# Reshaping a minibinder against a Bacillales glutathione peroxidase

The binder covers a surface of glutathione peroxidase from Bacillales that is built mostly of loops, where hydrophobic side chains lie among lysines and exposed backbone groups. It has 93 residues and meets this surface with two helices and a loop. All structures here are computed, and every verdict on binding comes from a prediction of the interface rather than a measurement.

Target sequence: MNPIYNIYVTSSEGQEVSMADYQGQVLLIVNTASKCGFTPQFKELQSLYEKYKDQGFTVLGFPSDEFMNQEFEEQEKIIEFCQLNYGVTFPVFQKTNVKGKAIHPLFSYLTAEKSGLFTETVKWNFTKFLVDREGNVKSRYAPKTSPLKIEDDLQKLL

Starting binder: DWADAERLRDQAVRIFDQIKNIVSEPMKDAVNHSAAAFVAEFWRDGDDDEPPMTRAQRRAIIVRHLSALIRYLRAQGDPGADEAERLLRDWMR

Predicted starting complex, target first:
Amino acid sequence: MNPIYNIYVTSSEGQEVSMADYQGQVLLIVNTASKCGFTPQFKELQSLYEKYKDQGFTVLGFPSDEFMNQEFEEQEKIIEFCQLNYGVTFPVFQKTNVKGKAIHPLFSYLTAEKSGLFTETVKWNFTKFLVDREGNVKSRYAPKTSPLKIEDDLQKLL
Amino acid sequence: DWADAERLRDQAVRIFDQIKNIVSEPMKDAVNHSAAAFVAEFWRDGDDDEPPMTRAQRRAIIVRHLSALIRYLRAQGDPGADEAERLLRDWMR
Repeated sequence: MNPIYNIYVTSSEGQEVSMADYQGQVLLIVNTASKCGFTPQFKELQSLYEKYKDQGFTVLGFPSDEFMNQEFEEQEKIIEFCQLNYGVTFPVFQKTNVKGKAIHPLFSYLTAEKSGLFTETVKWNFTKFLVDREGNVKSRYAPKTSPLKIEDDLQKLL
Repeated sequence: DWADAERLRDQAVRIFDQIKNIVSEPMKDAVNHSAAAFVAEFWRDGDDDEPPMTRAQRRAIIVRHLSALIRYLRAQGDPGADEAERLLRDWMR
């Protein structure tokens, strides 16, 4: 069993969610921030989600304020912002630590050498990780990379 | 090495944060957008097909983006522009 499926995350409503619930799906995991200059990428992420969600694909958004405090304090404002401004319908989780000594186990896994791809920390808001149906981290994409440029790589995993 | 690049990024981010705290409220959004533009260039060698950057190249990116932000603040008449320039100058020493 891939180690990612032993990890738990917290929904925007405060409920514990097992990553095993996503087993068999291709995942695009993204750390986000509502006040970042890259927020137009929310619309692109939503576009990918709408196009491929019925083919075993989902986007998982993890808000963080760790890069220049560019996120709302209140969780409900984060969700309202994403929904109202960009029509986001993919899962957006509770605000999460994506670096440092309080790093969430999911981001520790995504960046750890055990994943087989990356040993470096998350570099900024809108870093993206593409995970295959077996939980293997296949690719990591820089903050500047448009989600739409991920589509070809995504299609190869579907 | 990536650890050195991350330390340089953190130094630059600290300066962006300090500037954000001293500019008028309307300019805070401009600081955030400048930081995003900085990040886009600073990590452009994160793609496999880009040549790796030297420490000198990374420092030049920091100076270029912070200088551009300072020029913008001055053009807008923001009273924080002089202190922002001192912050950059101090870091460059």

Each mutant is made from, and compared with, the reference, meaning the best design so far. Residues belong to the binder unless marked as the target's.

## A35Y

Q: A35, in helix 2, rests against target M68. How does tyrosine fare here?

A: The mutant ranks far worse. No reliable bound arrangement emerges, which suggests that the large ring does not fit.

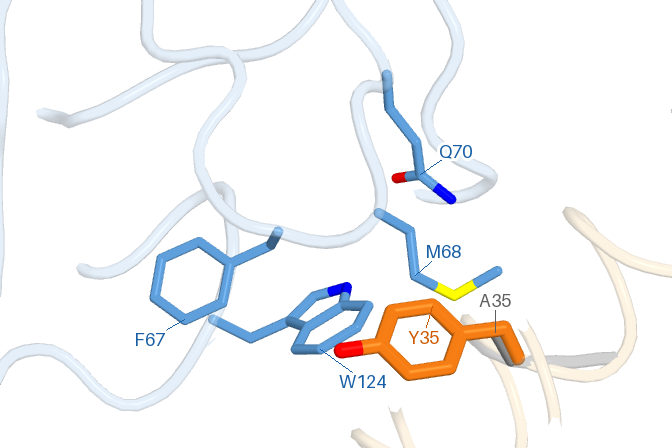
A35Y overlaid on the reference pose, with the old side chain gray, the new one orange, and target F67, M68, Q70 and W124 blue. Throughout, dashed lines are the polar contacts of just the one model drawn; the description keeps to bonds found in a majority of the models.

## A36D

Q: A36, in helix 2, lies against target G37 and F38. What does aspartate do?

A: Predicted binding is improved, and this becomes the reference. D36 hydrogen-bonds to target Q70, W124 and the G37 backbone, while N32 loses its bond to target Q70. The carboxylate probably suits this cluster of hydrogen-bond donors.

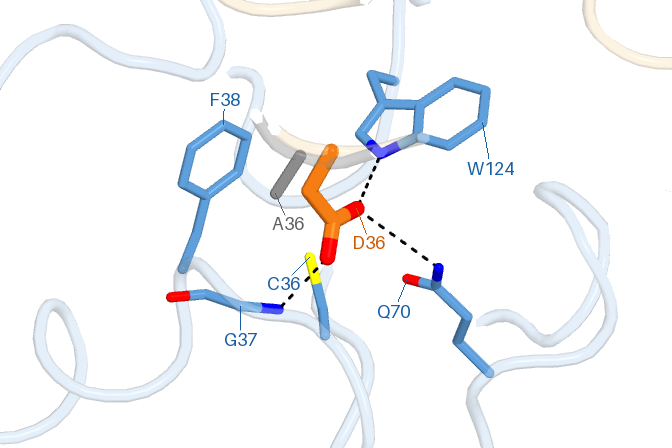
A36D with target G37, F38, Q70 and W124.

## F16L

Q: F16, in helix 1, touches target M68. What happens with leucine?

A: The rank is about the same, so F16 stays. Leucine also reaches target M68, suggesting that this contact needs no aromatic ring.

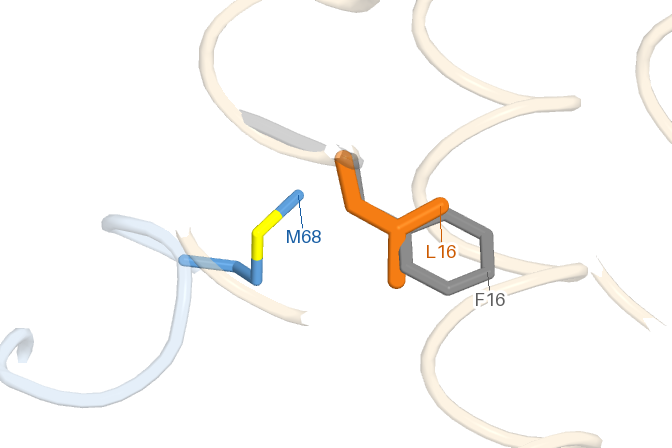
F16L beside target M68.

## K20I

Q: K20, in helix 1, leans on target M68 and hydrogen-bonds to its backbone. How does isoleucine compare?

A: It ranks worse. I20 keeps the packing but cannot make that bond, a likely cause. Target Q70 also switches its hydrogen bond from D36 back to N32.

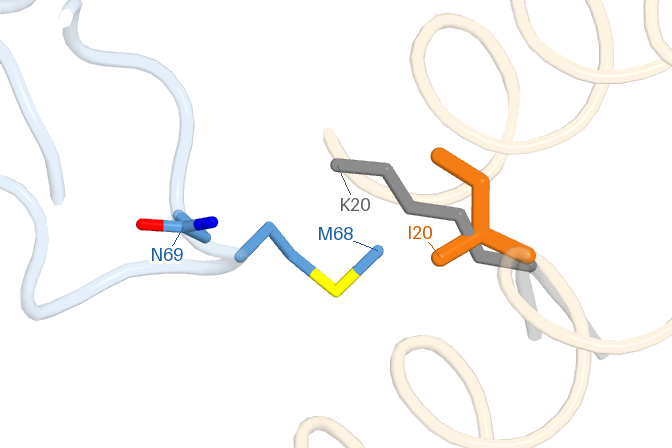
K20I near target M68 and N69.

## D36L

Q: D36 hydrogen-bonds to target G37, Q70 and W124. What follows from leucine, similar in shape but nonpolar?

A: Predicted binding is sharply reduced. The model finds no dependable placement for the binder, plausibly because leucine crowds the donors without accepting their bonds.

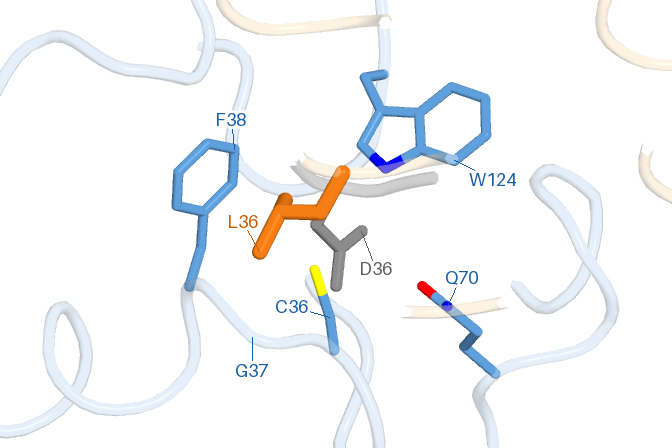
D36L with target G37, F38, Q70 and W124.

## A35I

Q: A35 now touches target M68 and W124. Where does isoleucine rank?

A: It ranks worse. I35 touches the same pair, but F16 loses its contact with target M68 and K20 its backbone bond. The extra bulk may push these neighbors out of position.

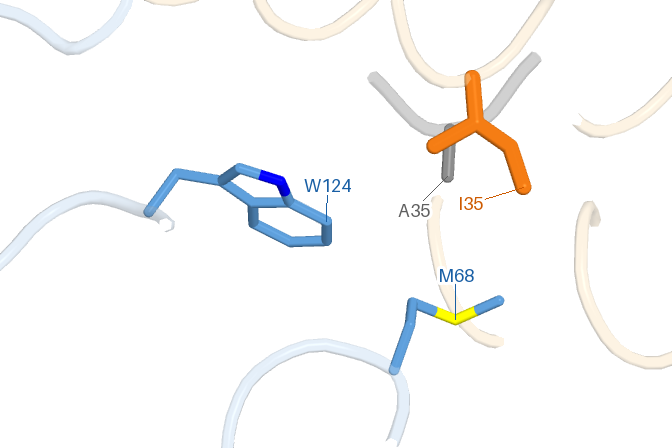
A35I beside target M68 and W124.

## R9F

Q: R9, in helix 1, hydrogen-bonds to the backbone of target K123. What is the effect of phenylalanine?

A: The mutant ranks better and becomes the reference. F9 lies against target K123, and E6 gains contact with target T119 as W2 leaves target E120. Packing along the lysine's hydrocarbon stem may outweigh the lost bond.

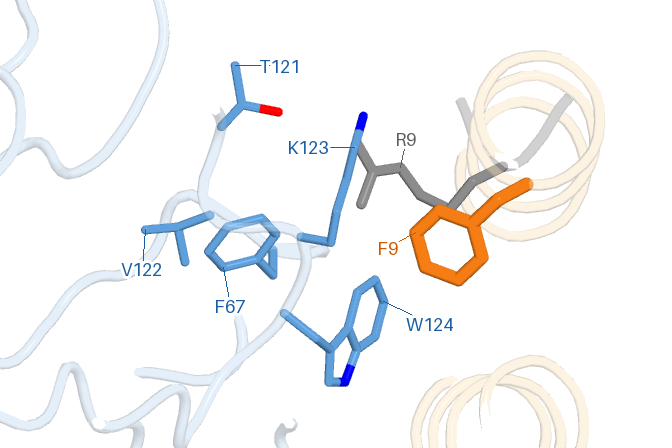
R9F with target T121, K123 and W124.

## K20Y

Q: K20 still contacts target M68 and bonds to its backbone. How does tyrosine do?

A: Predicted binding is reduced. Y20 touches target M68 without the bond, and A35 loses contact with that methionine. As with isoleucine, packing alone seems a poor substitute for lysine's flexible donor.

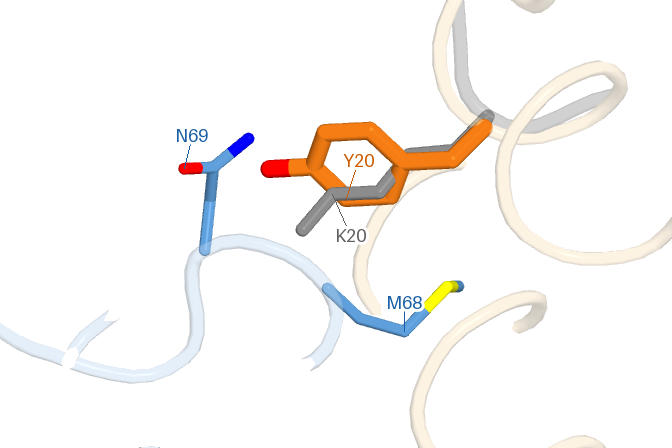
K20Y near target M68 and N69.

## F16W/R44W

Q: F16 touches target M68, and loop residue R44 touches target K144. What if both become tryptophan?

A: Predicted binding is essentially unchanged, and neither edit is kept. Each tryptophan retains its predecessor's partner, so the larger rings apparently add little, though opposing effects could cancel.

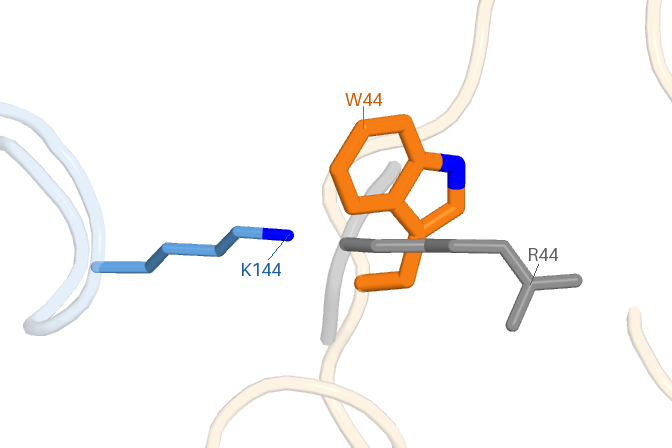
R44W beside target K144.

## G46E

Q: G46, in the loop, only grazes target F118. What does glutamate change?

A: It ranks better, and the edit is carried forward. E46 rests on target L117, and E6 hydrogen-bonds to target T121. The added contact may help, as may a less flexible loop once glycine is gone.

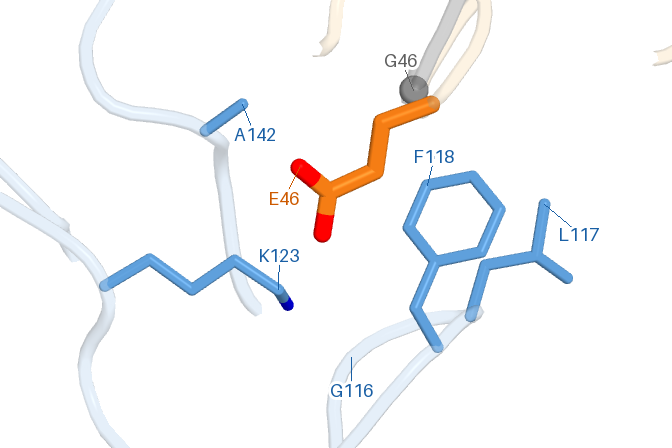
G46E with target G116, L117 and F118.

## H33R

Q: H33, in helix 2, has no consistent target partner in the reference. How does arginine compare?

A: The ranking hardly moves, so H33 remains. R33 bonds to the backbone of target K35 and touches target G37. These new contacts do not explain the flat result.

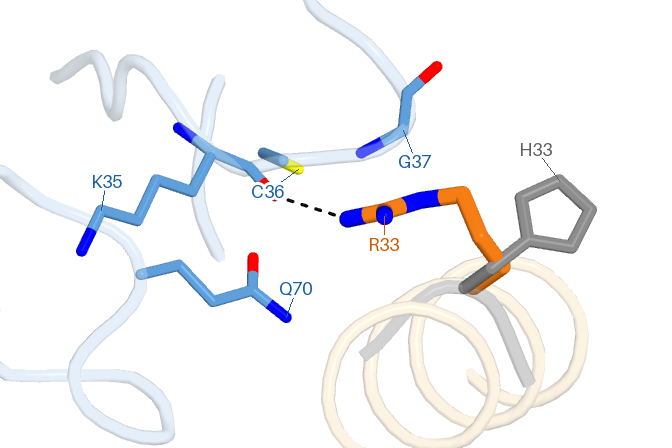
H33R near target K35, G37 and Q70.

## W2N/W43I

Q: W2, in helix 1, contacts target F118 and T119, while loop residue W43 contacts target K123. What happens with asparagine and isoleucine, respectively?

A: Predicted binding is greatly improved, and both edits enter the reference. N2, A5, E6 and I43 all meet target F118. E6 trades its bond to target T121 for a salt bridge with target K123, and F9 leaves target W124. Removing the bulky rings may let this target loop settle closer, but neither edit can be credited alone.

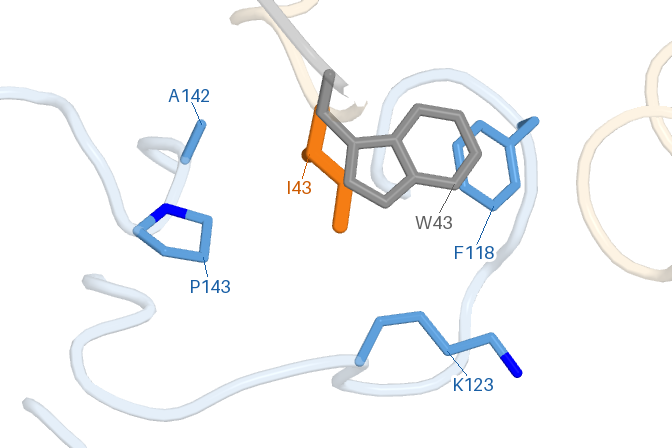
W43I with target F118, K123, A142 and P143.

## D36H/E46D

Q: D36 bonds to target G37, Q70 and W124, while E46 now just brushes target S115, G116 and L117. How do histidine at 36 and aspartate at 46 fare?

A: Together they rank far worse. H36 sits against target G37 and F38 without aspartate's bonds, A40 loses target K144, and D46 skims target L117. Given D36L, position 36 is the likelier cause, although the edits are not separated.

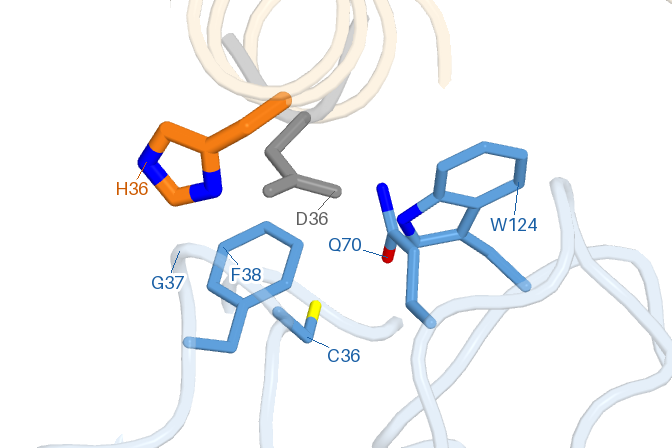
D36H with target G37, F38, Q70 and W124.

## R44M

Q: R44 now makes only glancing contact with target L117 and A142. What does methionine do?

A: It ranks about level, so R44 stays. M44 brushes the same residues and target K144, which suggests a peripheral position.

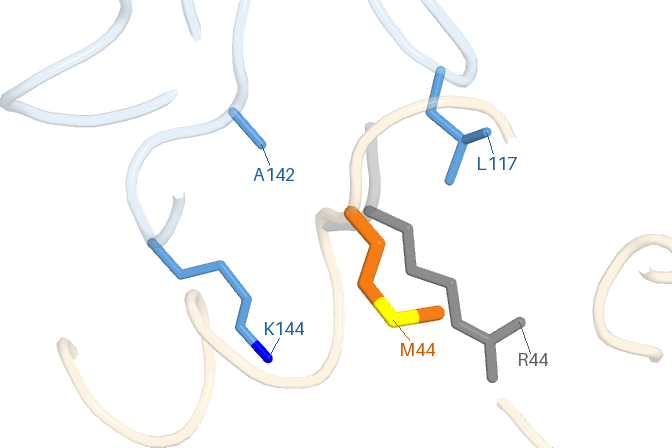
R44M near target L117, A142 and K144.

## N2D

Q: N2 touches target F118. How does negatively charged aspartate compare?

A: Predicted binding is about the same, and N2 is retained. D2 keeps the contact, so the charge seems to matter little.

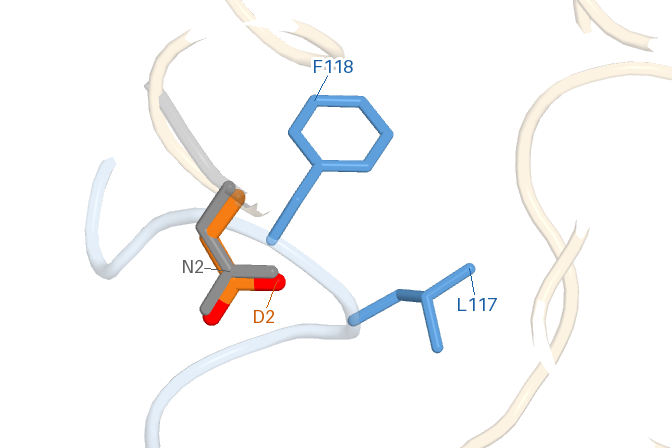
N2D beside target L117 and F118.

## The resulting design

The best design carries W2N/R9F/A36D/W43I/G46E and ranks far better than the start, with a confidently predicted interface.

Final sequence: DNADAERLFDQAVRIFDQIKNIVSEPMKDAVNHSADAFVAEFIRDEDDDEPPMTRAQRRAIIVRHLSALIRYLRAQGDPGADEAERLLRDWMR

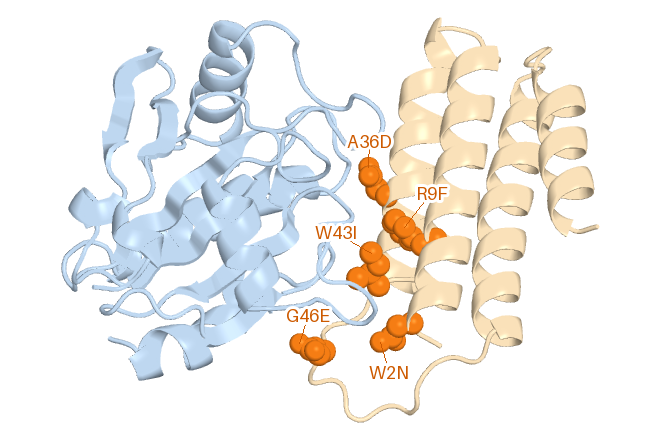
The final complex, with the target pale blue, the binder pale orange, and side chains that differ from the start as orange spheres.

## What this target wants

The predictions favor aspartate at 36, accepting hydrogen bonds from target G37, Q70 and W124. Around target M68, they favor a small alanine at 35, a lysine at 20 to reach the backbone, and a hydrophobic residue at 16, where size matters less.

Along target L117 to K123, they favor phenylalanine at 9, glutamate over glycine at 46, and smaller side chains at 2 and 43 in combination. In the final model, several binder residues gather around target F118, while E6 and D10 form salt bridges with target K123. Positions 33 and 44 tolerate the edits tried.

The predictions argue against bulk at 35, keeping tryptophan at both 2 and 43, and trading the hydrogen bonds at 20 or 36 for packing alone.